Designing a minibinder for NusG

This site on the transcription termination/antitermination protein NusG poses a problem of mixed chemistry. Hydrophobic side chains lie among polar groups, charges and exposed backbone, so a binder must fit an uneven surface while compensating for the water it displaces.

Target sequence: MTAQSIDNILSSSEKNVKQWYVVHTASGAEKRIKEDMLRKIAKQNMTHFFEDILIPVFGVSEVKRGKNVKVEKKLMPSYILIKMNMTDKSWHLVKNISGVTGFLGSKTTPKALTESEIQNIFNNLEAEAKEAKNSKLYEVGEIVTVTDGPFETFMGTVEEIDQEKNRLKVSVAIFGKATPIELNFNQVKKND

Starting minibinder, 64 residues: SDDDDEEEEEFISEMVRGALLLSKQGFDLDDIRDAMREQRNKQKNPKIRKRYSKVLRRLREAEQ

Predicted structure:
Amino acid sequence: MTAQSIDNILSSSEKNVKQWYVVHTASGAEKRIKEDMLRKIAKQNMTHFFEDILIPVFGVSEVKRGKNVKVEKKLMPSYILIKMNMTDKSWHLVKNISGVTGFLGSKTTPKALTESEIQNIFNNLEAEAKEAKNSKLYEVGEIVTVTDGPFETFMGTVEEIDQEKNRLKVSVAIFGKATPIELNFNQVKKND
Amino acid sequence: SDDDDEEEEEFISEMVRGALLLSKQGFDLDDIRDAMREQRNKQKNPKIRKRYSKVLRRLREAEQ
Repeated sequence: MTAQSIDNILSSSEKNVKQWYVVHTASGAEKRIKEDMLRKIAKQNMTHFFEDILIPVFGVSEVKRGKNVKVEKKLMPSYILIKMNMTDKSWHLVKNISGVTGFLGSKTTPKALTESEIQNIFNNLEAEAKEAKNSKLYEVGEIVTVTDGPFETFMGTVEEIDQEKNRLKVSVAIFGKATPIELNFNQVKKND
Repeated sequence: SDDDDEEEEEFISEMVRGALLLSKQGFDLDDIRDAMREQRNKQKNPKIRKRYSKVLRRLREAEQ
């Protein structure tokens, strides 16, 4: 018998450590699947195998009917993140939920992720969401009020948006002439 | 029609983005594609099955 048998024993003692896994699901069913999973975990007395079930989402602002509203967008549709102790029993509980395709990984083995690896996924997705949110704050043709600088209180029309630098070109009437000025997003407010 | 095209493009781009992000985290892209094919095969609506096929095609193109 070999070092392989000893390694298997050590791996068995590590089975009690909860790690993050990615589960592929039918798109649009993520909330139902999470609810079904929580019910089955409780019904089968398996709460000690599971720590968290996350559906990756982020908030964005969208203009609907002339108003800015906040909506949740899925960062990774068709995926659920589960922090769990991986055993044959817990694997089967998850795999058998209607709408679950299975665990993702390499070949036949689910891939475990550390907390820091999961955090990196969320950080990357959140950074993309912040970039999109900032670039949708204003629209060309929108009337804004200057809140800072030498033209404070003036009203103007947004002519151009530099989304990379968070700057606006705003046309302001100065002595009866439309004069373009450049402003930062924090130097204006919506005139709704 | 135009709403369907916009909805379709959103579906495709979001699914491709998620798959590529997982691939960067060390997940096997072949496993991801296999899971998507399994879900496609379970779809009763041929419009949705077609969307999954377009996702798989775009993933192949992005890999190149």

All structures and binding effects here are computational predictions, and none comes from an experiment. Each mutant is made from, and compared with, the parent sequence, meaning the best design up to that point.

1. Does the L22E mutant, altered in helix 1, retain less affinity for NusG than the parent sequence? Result: Yes, it is predicted to retain far less. Binder Leu22 nestles against the target's Val22, Met76 and Tyr79, whereas the glutamate mutant cannot be placed on the target with confidence. Burying a charge in this hydrophobic patch is probably too costly. Leu22 stays.

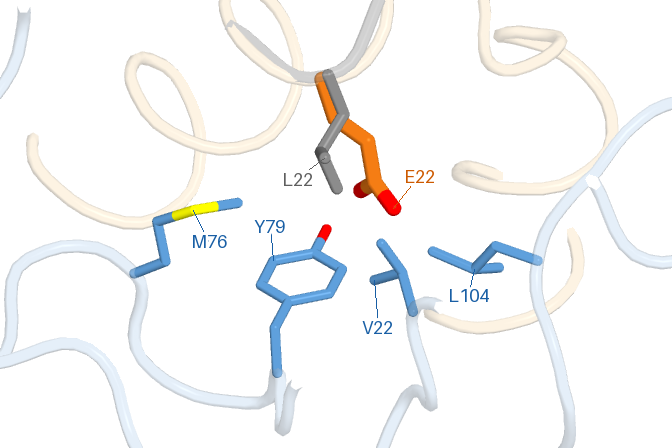
L22E is overlaid on the parent's pose near target Val22, Met76, Tyr79 and Leu104, with the old side chain gray, the new one orange and target residues blue. Each close-up shows one of several predicted models, with close polar atoms joined by dashes; the text follows the consensus of the predictions, so the two can differ.

2. Is D28S, in the loop after helix 1, a gain, a loss or neutral for binding? Result: Neutral, as modelled. Binder residue 28 hydrogen-bonds to target Gly105 backbone to backbone, which serine does just as aspartate does. Nearby, binder Asp31 loses its contacts with target Ser106 at no evident net cost. The parent sequence keeps Asp28.

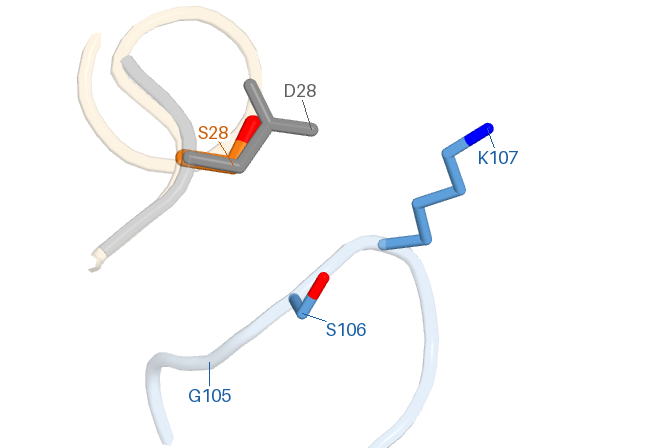
D28S is shown with target Gly105, Ser106 and Lys107.

3. What happens to binding when the binder carries Q39M in helix 2? Result: Predicted binding deteriorates. Binder Gln39 lies against target His24, Thr25 and Ala26 and hydrogen-bonds to Thr101 and the Gly99 backbone. Methionine touches only Ala26 and Thr101. It has similar reach but no amide, so the missing hydrogen bonds are a likely cause. Gln39 stays.

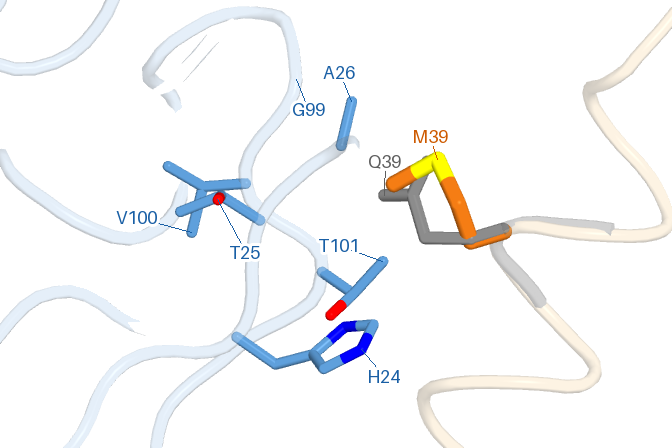
Q39M is shown with target His24, Thr25, Ala26, Gly99, Val100 and Thr101.

4. Is it true that D31N, in helix 2, would leave binding unaffected? Result: No, binding is predicted to rise. Binder Asp31 touches target Ser106 and hydrogen-bonds to the backbone of Ser106 and Lys107. Asparagine instead rests against target Leu104 and bonds to the Gly105 backbone. A neutral amide can both donate and accept hydrogen bonds and sheds water more easily than a carboxylate, which may suit this loop. D31N joins the parent sequence.

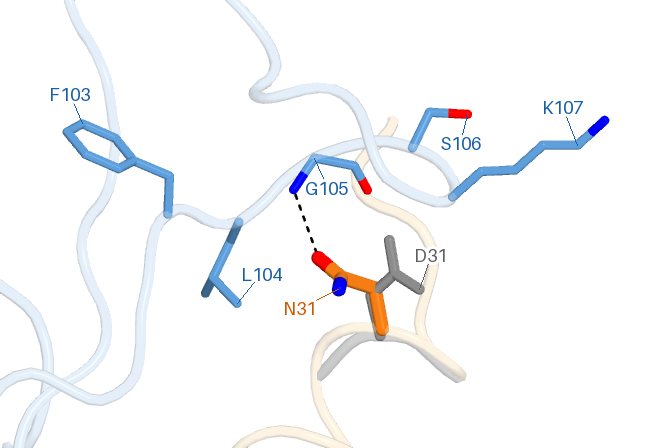
D31N is shown with target Phe103 through Lys107.

5. Does the I32M mutant, altered in helix 2, hold NusG less tightly than the parent sequence? Result: Yes, its computed affinity is lower. Both side chains contact target Leu104, and binder Phe11 and Tyr52 even gain contacts with target Ser27, so the contacts do not explain the decline. Flexible methionine may fit the space less snugly than branched isoleucine. Ile32 stays.

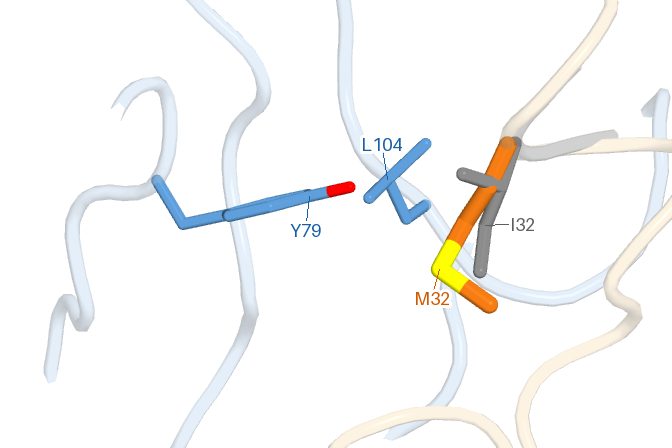
I32M is shown with target Tyr79 and Leu104.

6. Should I32L, at the same position, be labelled a gain, a loss or neutral? Result: A predicted loss. Leucine also reaches target Leu104, while the salt bridge from binder Glu10 to target Lys73 disappears elsewhere. Since methionine and leucine both fall short, the position may depend on isoleucine's particular shape, with its branch close to the backbone. The replacement is dropped.

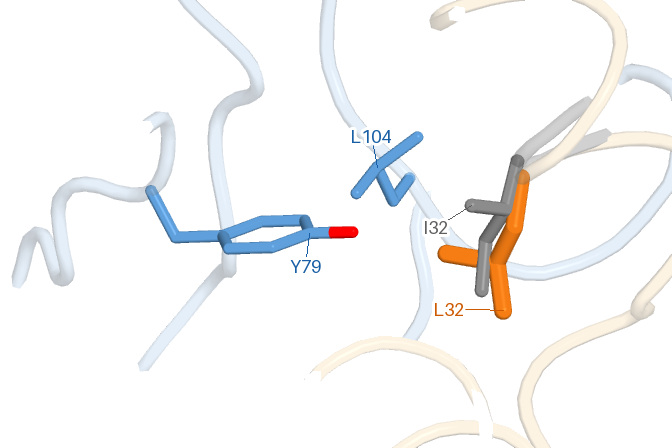
I32L is shown with target Tyr79 and Leu104.

7. How does binding respond to F27Y in the loop after helix 1? Result: It is expected to weaken. Like binder Phe27, tyrosine sits among target Val22, Leu104, Gly105, Lys111 and Leu113. It adds a hydrogen bond to the Lys111 backbone, while binder Glu10 loses its salt bridge to target Lys73. The new bond may not repay the cost of putting a hydroxyl in largely nonpolar surroundings. Phe27 stays.

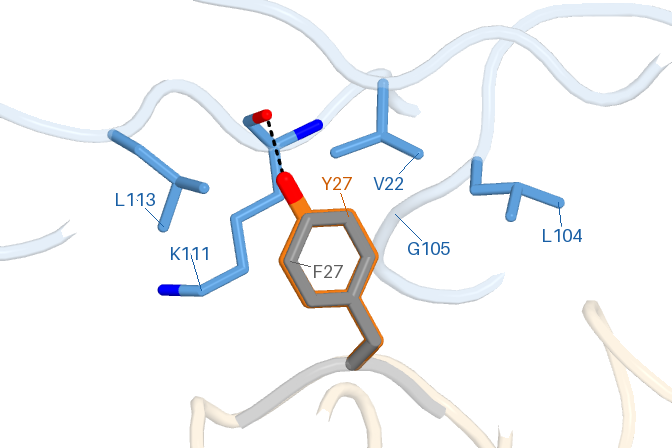
F27Y is shown with target Val22, Leu104, Gly105, Lys111 and Leu113.

8. Would A35L, in helix 2, leave binding unaffected? Result: No, modelled binding drops. Binder Ala35 fits against target His24 and Thr101. Leucine keeps those neighbors and extends to Gly102 and Leu104, but binder Asn31 loses touch with target Leu104. The larger side chain probably crowds a place where the helix approaches the target closely. Ala35 stays.

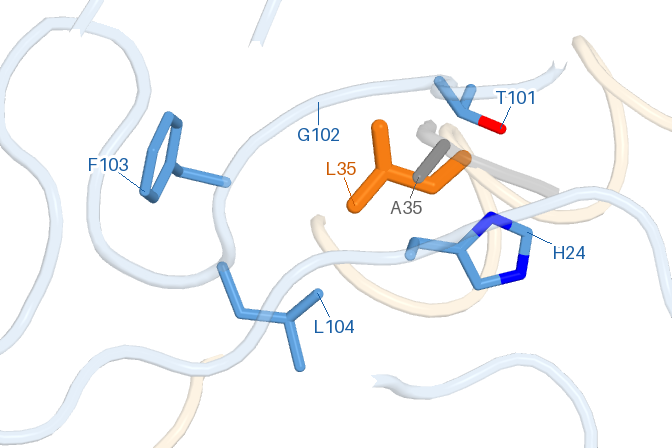
A35L is shown with target His24 and Thr101 through Leu104.

9. Does the M36D mutant, altered in helix 2, retain less affinity than the parent sequence? Result: No, it is predicted to hold more. Binder Met36 only grazes target His24 and Tyr79, whereas aspartate hydrogen-bonds to His24. Elsewhere, binder Phe11 gains contact with target Ser27 and Pro77, binder Met15 trades target Ser78 for Ser27, and binder Gln39 loses touch with target His24. Giving the histidine a polar partner plausibly helps, though these shifts may contribute. M36D joins D31N in the parent sequence.

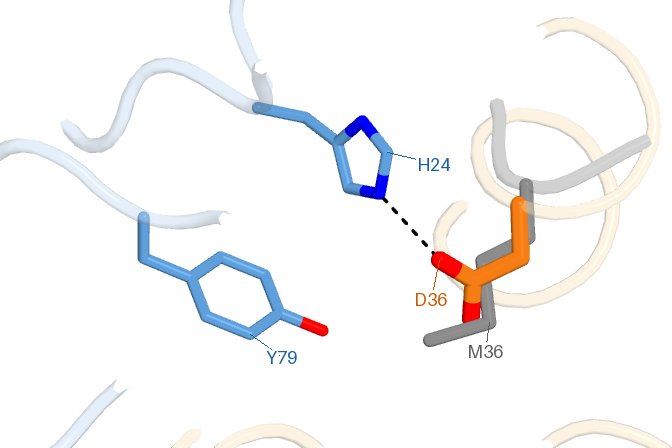
M36D is shown with target His24 and Tyr79.

10. Is R51A, in helix 3, a gain, a loss or neutral? Result: Neutral, by prediction. Binder Arg51 hydrogen-bonds to target Ser27, while alanine makes no lasting contact. Binder Met15 shifts from target Ser27 back to Ser78, and binder Phe11 and Leu21 lose touch with target Pro77 and Ile121, respectively. The arginine's bond seems to add little, perhaps because water can replace it. The parent sequence keeps Arg51.

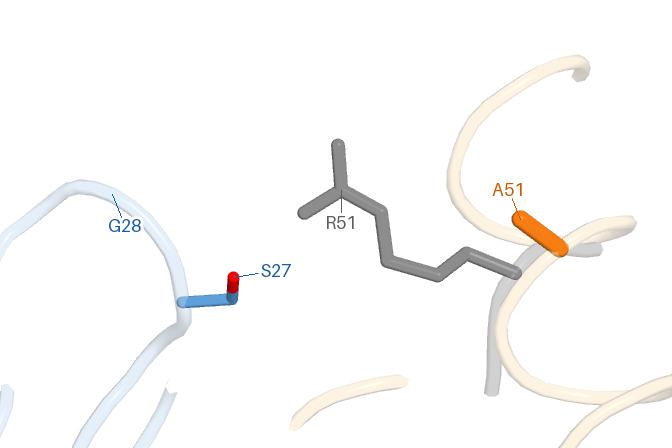
R51A is shown with target Ser27 and Gly28.

11. What happens to binding when helix 1 carries Q25L? Result: Computed binding stays about level. Binder Gln25 touches target Ile121 and hydrogen-bonds to Asn120, and leucine keeps only the Ile121 contact. A more hydrophobic neighbor for that isoleucine may offset the lost bond. Q25L is not carried forward.

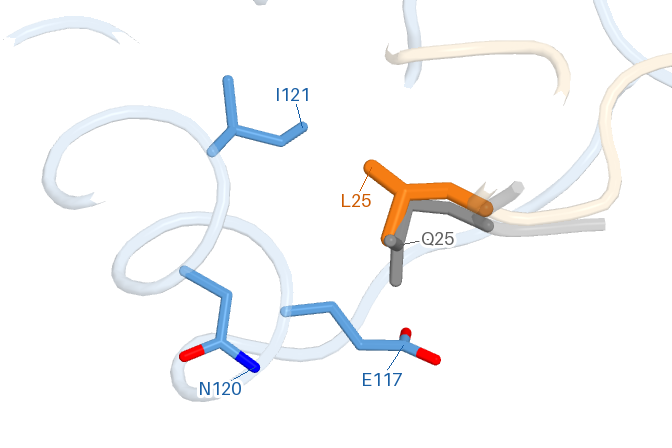
Q25L is shown with target Glu117, Asn120 and Ile121.

12. Is it true that M15H, in helix 1, would leave binding unaffected? Result: Yes, predicted binding is essentially unaffected. Binder Met15 lies against target Ser27 and Pro77. Histidine keeps the proline contact and hydrogen-bonds to Ser27 and Ser78. Binder Arg17 gains a bond to the target's Lys74 backbone, binder Leu21 swaps target Ile121 for Met76, and binder Ile32 loses target Leu104. These gains and losses may cancel. Met15 stays.

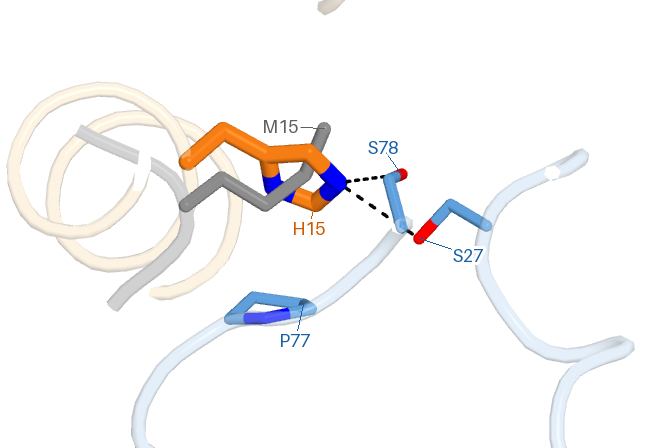
M15H is shown with target Ser27, Pro77 and Ser78.

13. Does the F11W mutant, altered in helix 1, retain less affinity than the parent sequence? Result: No, it is expected to retain about the same. Binder Phe11 touches target Ser27 and Pro77, while tryptophan both touches and hydrogen-bonds to Ser27 but leaves Pro77. Binder Met15 moves from target Ser27 to Ser78, and binder Gln39 and Arg51 lose their respective bonds to the target's Gly99 backbone and Ser27. The larger ring appears to exchange contacts without net benefit. Phe11 stays.

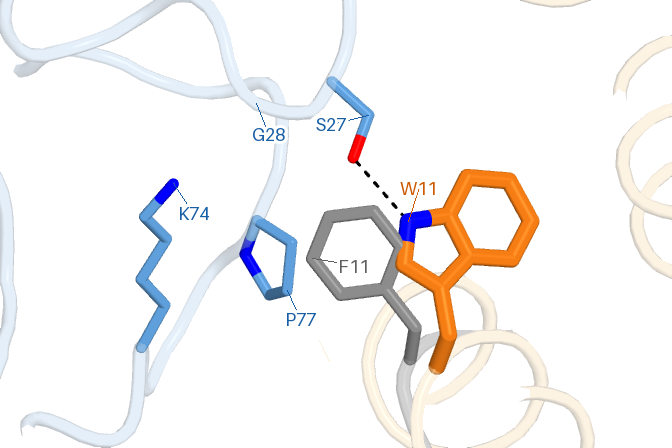
F11W is shown with target Ser27, Gly28, Lys74 and Pro77.

14. Does E7W, early in helix 1, count as a gain, a loss or neutral? Result: Neutral, as computed. The salt bridge from binder Glu7 to target Lys64 gives way to a tryptophan resting against target Glu62 and Lys73. Either interaction may be worth little on this charged and probably well-hydrated surface. The parent sequence keeps Glu7.

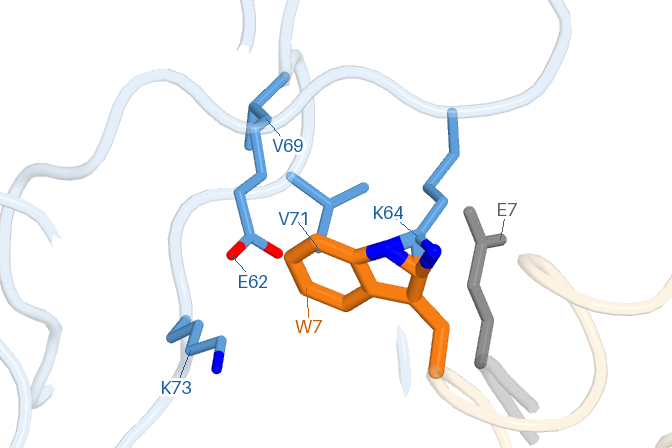
E7W is shown with target Glu62, Lys64, Val69, Val71 and Lys73.

15. What becomes of binding with E38T in helix 2? Result: It is predicted to stay about level. Both glutamate and threonine lean against target Thr101, suggesting that this contact needs neither a charge nor a long side chain. Glu38 stays.

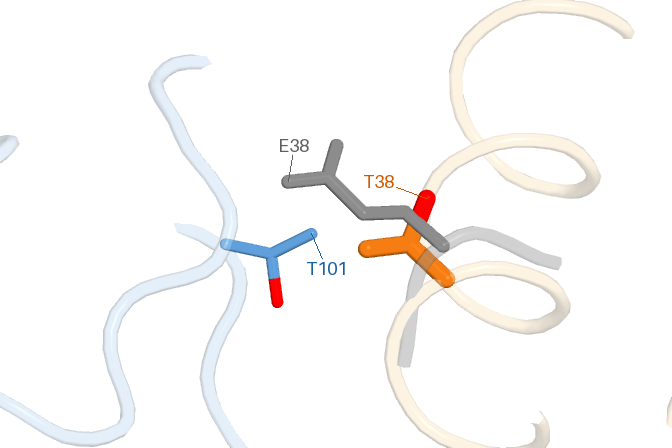
E38T is shown with target Thr101.

The best design overall carries D31N and M36D, and its predicted binding is far better than that of the starting minibinder.

Final sequence: SDDDDEEEEEFISEMVRGALLLSKQGFDLDNIRDADREQRNKQKNPKIRKRYSKVLRRLREAEQ

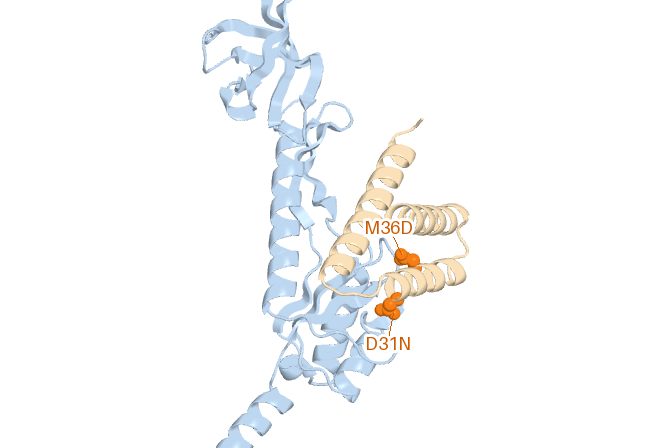
The final complex is shown with the target pale blue, the binder pale orange and the D31N and M36D side chains as orange spheres.

What does this target want from a binder? The predictions favor a hydrophobic center, with binder Leu22 against target Val22, Met76 and Tyr79, binder Phe27 among target Val22, Leu104 and Leu113, and binder Ile32 against target Leu104. They also favor keeping binder position 35 small where it faces target His24.

Beside that center, they favor well-placed polar groups on helix 2: a neutral amide at position 31 for the target's Gly105 backbone, an aspartate at 36 for target His24, and a glutamine at 39 for target Thr101 and the Gly99 backbone. Binder positions 7, 11, 15, 25, 28, 38 and 51 each tolerate the one replacement tried, so they may offer room for variation.

Above all, the predictions argue against a negative charge at binder position 22. They also disfavor a ring hydroxyl at 27, methionine or leucine at 32, leucine's bulk at 35 and the exchange of glutamine for methionine at 39. As F27Y and A35L show, a side chain that makes extra contacts can still lower predicted affinity.